# Mutating a minibinder against phosphopantetheine adenylyltransferase

The target was phosphopantetheine adenylyltransferase from Bacteroidota.

Target sequence: MERIAIFPGSFDPFTVGHESIVRRAISMFDKIYIMIGYNANKKSFFPVEKRMKWINQVFKDEPTVEVRLHEGLTVDFCKEVGAKYILRGIRTSSDFEYERAIAQVNKKMHPEIESVFLLTLPEHTPVNASIIRDIVSHGGDASMFLPKGLDMSEFKIKKRQ

Starting binder sequence: QSFFERANGERPLYTFVTLDPDRRIAMVMNVFDLGDGTFRVRERDAEGRVTVAVVTYDELVAAFARFQAEWQAYYLANR

Structure prediction before any mutation:
Amino acid sequence: MERIAIFPGSFDPFTVGHESIVRRAISMFDKIYIMIGYNANKKSFFPVEKRMKWINQVFKDEPTVEVRLHEGLTVDFCKEVGAKYILRGIRTSSDFEYERAIAQVNKKMHPEIESVFLLTLPEHTPVNASIIRDIVSHGGDASMFLPKGLDMSEFKIKKRQ
Amino acid sequence: QSFFERANGERPLYTFVTLDPDRRIAMVMNVFDLGDGTFRVRERDAEGRVTVAVVTYDELVAAFARFQAEWQAYYLANR
Repeated sequence: MERIAIFPGSFDPFTVGHESIVRRAISMFDKIYIMIGYNANKKSFFPVEKRMKWINQVFKDEPTVEVRLHEGLTVDFCKEVGAKYILRGIRTSSDFEYERAIAQVNKKMHPEIESVFLLTLPEHTPVNASIIRDIVSHGGDASMFLPKGLDMSEFKIKKRQ
Repeated sequence: QSFFERANGERPLYTFVTLDPDRRIAMVMNVFDLGDGTFRVRERDAEGRVTVAVVTYDELVAAFARFQAEWQAYYLANR
């Protein structure tokens, strides 16, 4: 049986924490879809085409990892691609309570789904996309929280001399 | 076969997984919804020891906190 996992998120942006989860999970699954969730009513900080390009760059060496854009419910995408696993990272107790509630809803909607939570590496616990966006919006350097080779220079706010 | 151990062919409600530095599964916690406000929790620790318990939600939260702490200690000792 082919083990296909969906790693859903906004990835605004994709972080070293996200990268670690996916790279560590490669041995667990035959295929991982990194699913960028699209919501027309929600403005993103980074354009979706840039986020897709960045993720493609990060995993150019991993043929079993593919990025996809999906509008709608994660479980509908699972049905579309035959995925029975939803992969998420857990950093904190707050993540646990939030993620388990979502997993219960997803399971009720599609009983063949299993939610798989991979615990983040301790050094990545403070990493999250909102902190990165905050740093970039103030002209700071967030590169230590990003996968290598991502170019965000066009989004940095230039400081006055 | 699934990369997780199962009992009686049941799929968990959700599963927590940790990996060792060689990307092998180190620790697992499978959680099954029993439908009465309790959960069956199966844990495999880094030494391969398996325990099974029926817990309340509050006990599940405590079990997760213990699992996370044990994994962090394991990871730091083995990286």

All structures and outcomes here were computed predictions, and none was confirmed by experiment.

## 1. F3M

Binder F3, in the N-terminal loop, rested against target R3, M28 and F29. Methionine made no appreciable difference to the prediction, so the starting design remained the baseline. M3 touched target M28 and V116, apparently exchanging one nonpolar fit for a comparable one.

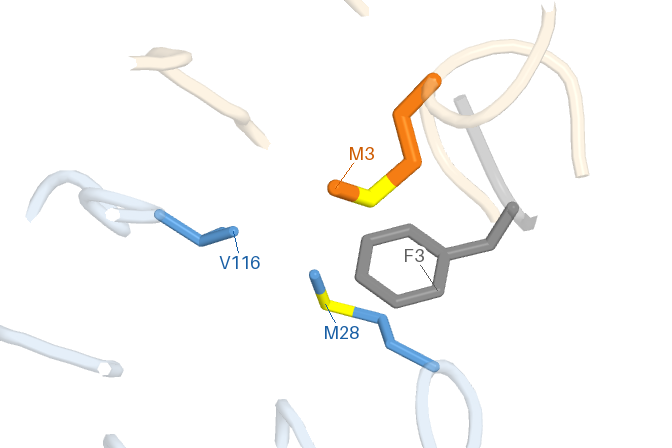
F3M beside target M28 and V116, with the old binder overlaid on the new pose, the old side chain gray, the new one orange and target residues blue. In every panel, a dashed line is a polar contact in that particular model; only those that persist from model to model count as bonds in the text.

## 2. F64K

In the binder's helix, F64 packed against target I90 and F96. The lysine variant came out behind in the prediction. K64 kept only F96, and the binder's first strand lost packing and a backbone hydrogen bond with target L119. A positive charge probably suited this site poorly.

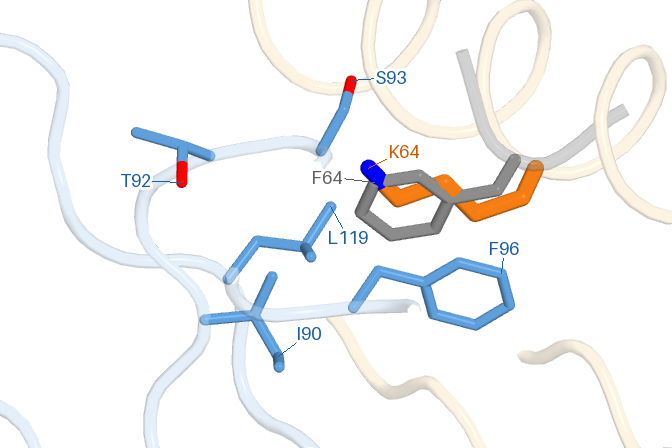
F64K with target I90, T92, S93, F96 and L119.

## 3. L60Y

One helical turn earlier, binder L60 also touched target F96. Tyrosine here was predicted to destabilize the complex. It retained F96 and reached target R100, so the contacts alone did not explain the setback.

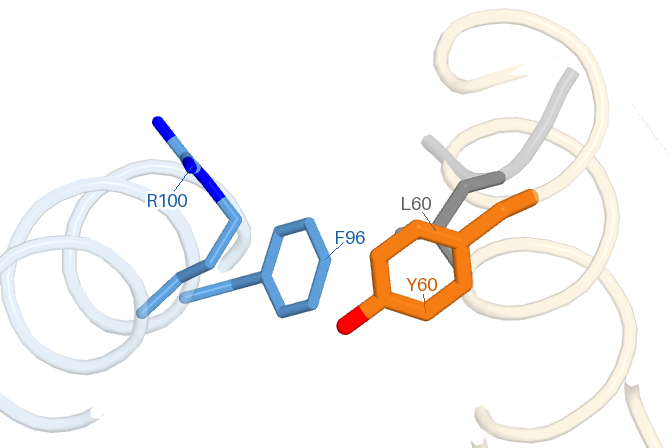
L60Y with target F96 and R100.

## 4. R23N

Binder loop residue R23 lay against the target's own R23 and hydrogen-bonded to that residue's backbone, while its main chain bonded to target S27. Asparagine came out far ahead in the prediction, and this variant became the baseline.

N23 only grazed target R23, R24 and S27. Among other shifts, binder L13 gained a backbone hydrogen bond with target S115, and binder V17 lost one with target L119. The likely benefit was removing a positive charge from beside two target arginines.

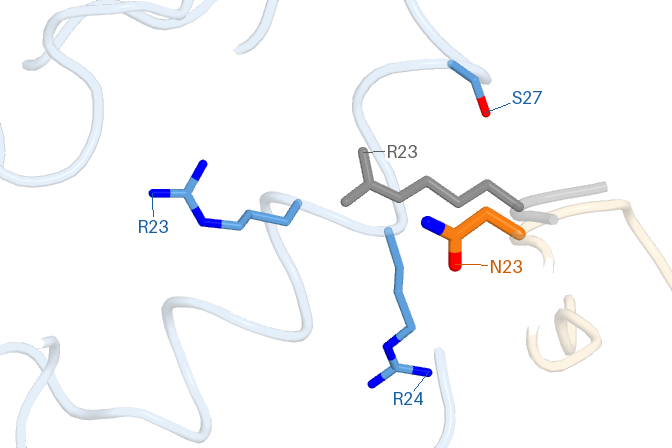
Binder mutation R23N with target R23, R24 and S27.

## 5. Y14R and F16L

Two aromatic residues in the binder's first strand changed together. Y14 had contacted target F96, R100, S115 and F117, while F16 had met target I90, F96, F117 and L119. The pair was predicted to destabilize the complex severely.

R14 hydrogen-bonded to the backbone of target F96 but sat against R100, and L16 no longer reached target I90 or F117. Binder L13 also lost its backbone bond to target S115. Charge repulsion and reduced aromatic packing were plausible causes, though neither mutation was tested alone.

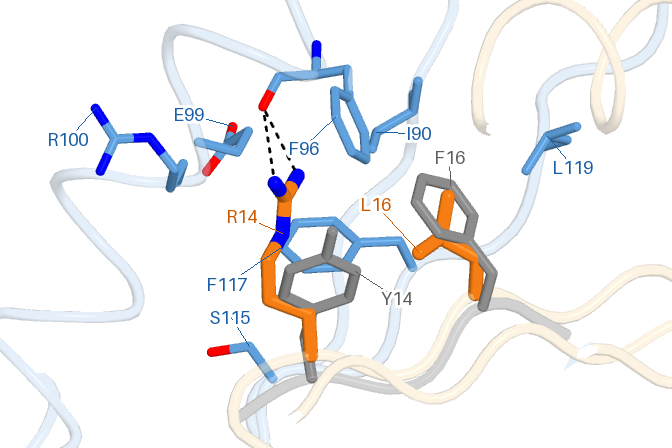
Y14R and F16L among target residues including I90, F96, R100 and F117.

## 6. F16V and F64E

Binder F16 and F64, from strand and helix, shared target I90, F96 and L119. The former also touched target F117, and the latter T92 and S93. With valine and glutamate in their places, the variant came out ahead in the prediction, and both mutations were carried forward.

V16 kept all its partners except I90. E64 lay against target F96 and formed a salt bridge with R100, while binder Y57 switched its hydrogen bond from target E97 to R100. The charge pairing may have helped, but this comparison could not divide the credit.

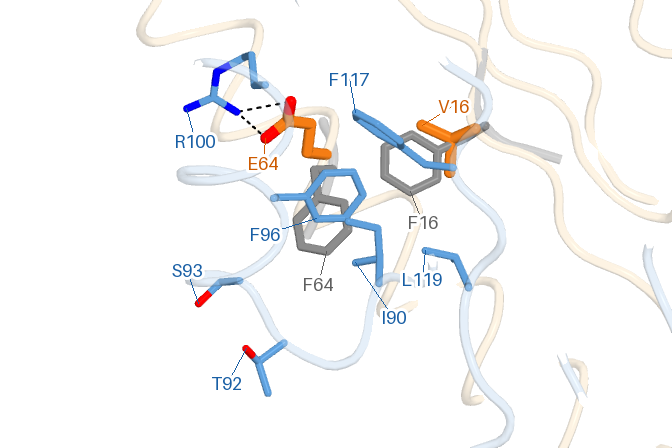
F16V and F64E among target residues including F96, R100, F117 and L119.

## 7. Y75F

Late in the helix, binder Y75 contacted target L121, P122 and E123, hydrogen-bonding to the last. Removing its hydroxyl left predicted stability about the same, and tyrosine stayed. F75 held L121 and P122 but lost E123, suggesting that the hydrogen bond added little.

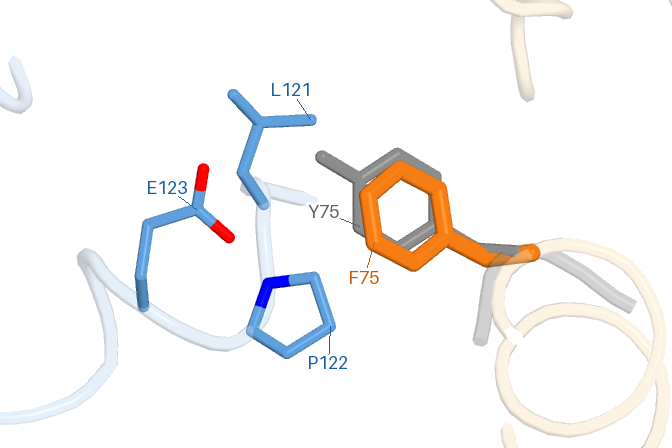
Y75F with target L121, P122 and E123.

## 8. Q1Y

The binder's first residue, Q1, merely brushed target R3. A tyrosine there finished level with the baseline in the prediction and was not kept. It found no lasting target contact, consistent with a terminus outside the interface.

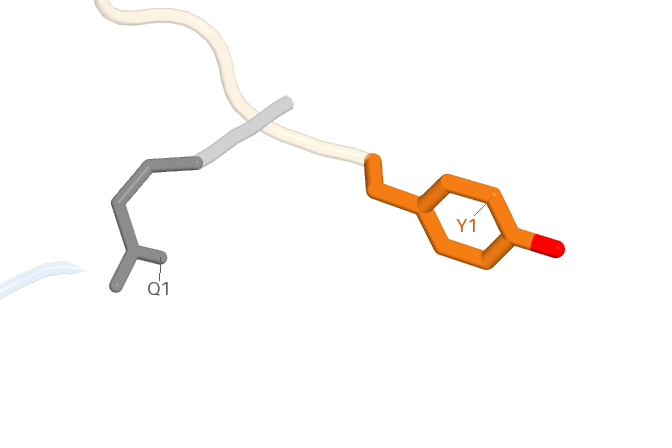
Q1Y, with the old binder overlaid on the new pose and no target residue near enough to draw.

## 9. F3I

In this baseline, binder F3 leaned on target M28. Isoleucine was predicted neither to stabilize nor to destabilize the complex, and was set aside. I3 scarcely reached M28. Together with F3M, this implied that the loop did not need an aromatic ring here.

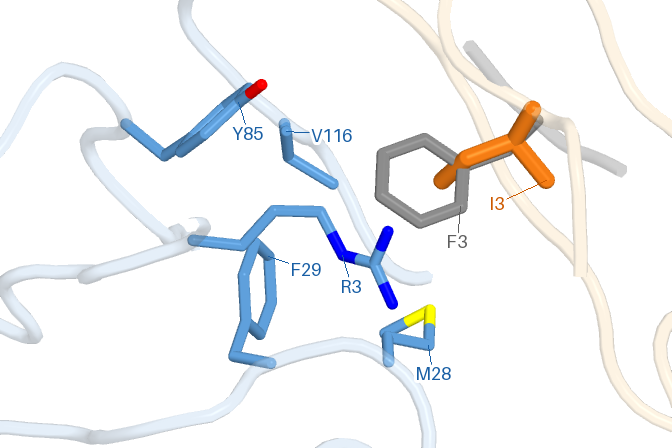
F3I with target R3, M28, F29, Y85 and V116.

## 10. E64K

This mutation reversed the charge of binder E64, which touched target F96 and paired with R100. The variant fell far behind in the prediction. K64 kept F96 and formed a salt bridge with target E97, but lay close to the positive R100. Repulsion probably outweighed the new bridge, in keeping with the earlier F64K result.

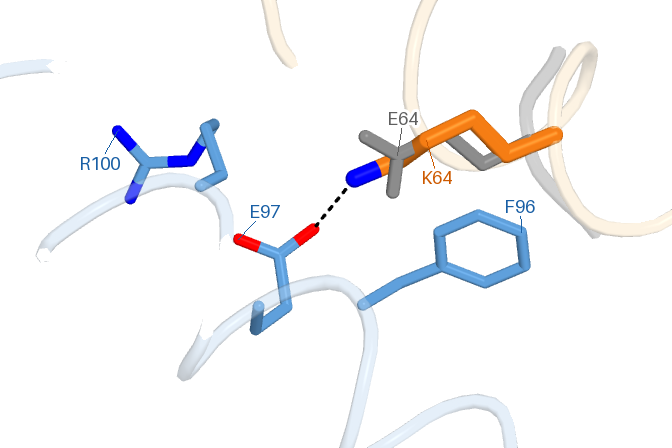
E64K with target F96, E97 and R100.

## 11. N23S

Binder N23 now rested on target R24. Shortening it to serine left the prediction essentially unchanged, so asparagine remained. S23 had no persistent target contact, supporting the idea that losing arginine had mattered more than gaining asparagine.

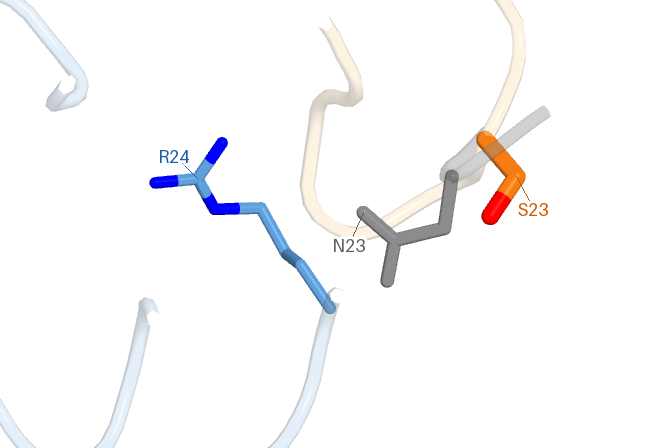
N23S beside target R24.

## 12. Y57Q

From the helix, binder Y57 both packed against and hydrogen-bonded to target R100. Glutamine came out neither ahead nor behind in the prediction, and the baseline stood. Q57 made only glancing contact with R100, so the tyrosine seemed dispensable, perhaps because binder E64 already engaged that arginine.

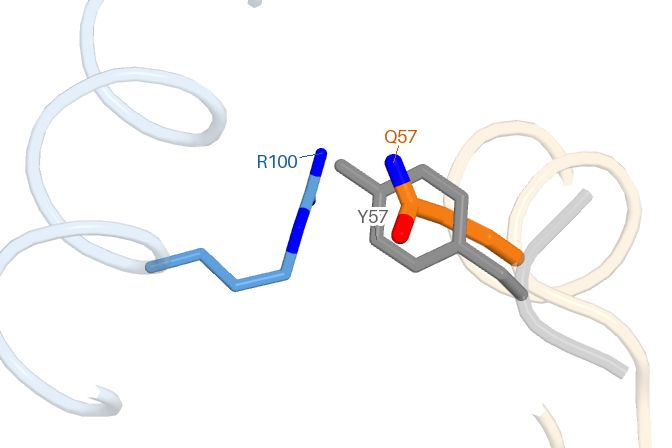
Y57Q beside target R100.

## 13. R11H

Binder loop residue R11 touched target K84, formed a salt bridge with E114, and made hydrogen bonds with Y85, K107 and E112. Histidine had little effect on predicted stability and was not adopted. H11 kept the bond from its backbone to K107 and lay against E112. Arginine's extra attractions may have been offset by its closeness to the positive K84.

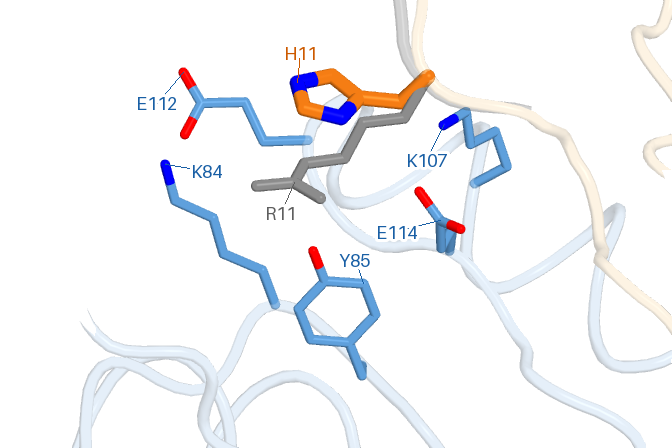
R11H with target K84, Y85, K107, E112 and E114.

## 14. T18G

In the binder's first strand, T18 sat against target L119. Removing the side chain was predicted to stabilize the complex, and glycine joined the baseline. G18 hardly touched L119, and binder Y75 lost its contacts with target E123. These losses did not account for the gain, although glycine might have let the strand settle more easily.

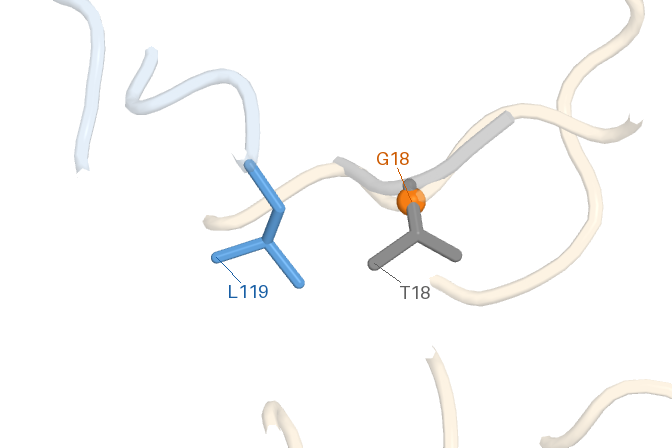
T18G beside target L119.

## 15. E64L

Leucine replaced binder E64, which still contacted target F96 and bridged to R100. In the prediction, this variant came out behind. L64 preserved the F96 contact but could not form the salt bridge. With leucine trailing glutamate and lysine trailing it by far, charge appeared to govern this position.

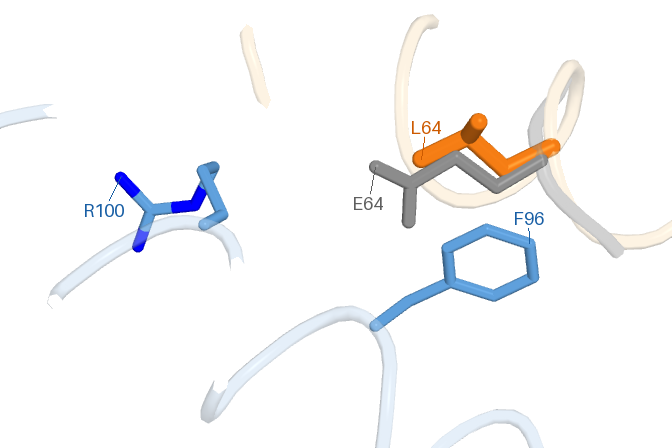
E64L with target F96 and R100.

## 16. Q68L

Binder helix residue Q68 hydrogen-bonded to the backbone of target R91 and touched F96 and L119. The leucine variant roughly tied in the prediction, leaving the baseline in place. L68 lost the hydrogen bond but added target T92 to its packing partners, possibly an even trade. Binder N23 also lost its backbone bond to target S27.

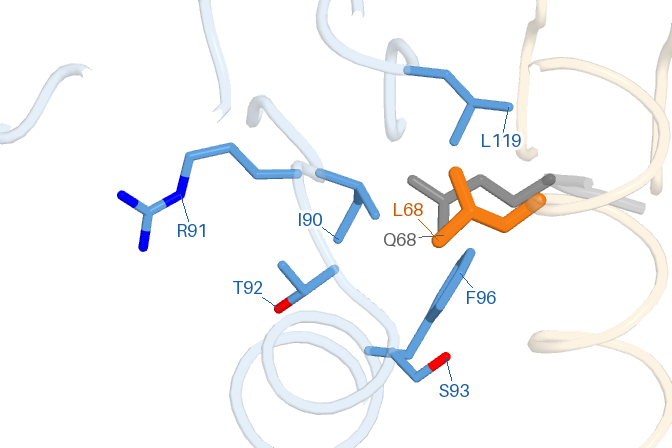
Q68L among target residues including R91, T92, F96 and L119.

## What this target wants from a binder

The best design carried F16V, T18G, R23N and F64E, and came out far ahead of the start in the prediction, with a confidently modelled interface.

Final binder sequence: QSFFERANGERPLYTVVGLDPDNRIAMVMNVFDLGDGTFRVRERDAEGRVTVAVVTYDELVAAEARFQAEWQAYYLANR

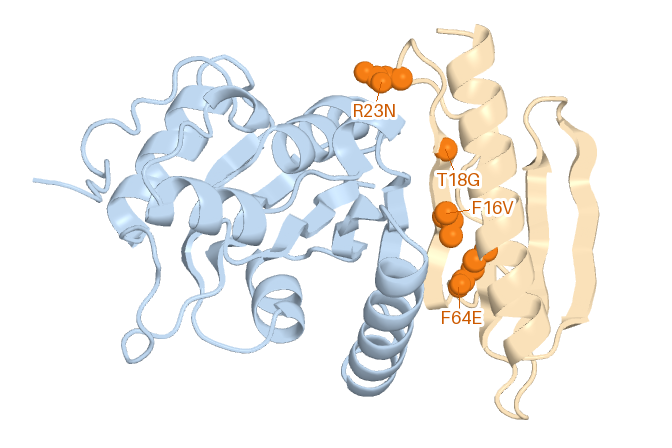
The final complex, with the target pale blue, the binder pale orange and side chains that differ from the start as orange spheres.

The predictions favored a binder strand whose backbone, at L13, T15 and V17, paired with target S115, F117 and L119. Nonpolar and aromatic side chains surrounded this pairing: binder Y14, V16, V17 and L19 covered target F96 and F117 through L119, while binder F67, W71 and Y75 covered target L119 through P122.

The clearest preferences were a negative side chain at binder position 64, facing target R100, and a small, neutral polar one at position 23. Glycine was favored over threonine at 18. Binder positions 1, 3, 11, 57, 68 and 75 tolerated the mutations tried.

The predictions argued against positive charge at binder positions 23 and 64, tyrosine at 60, and the combination of Y14R with F16L.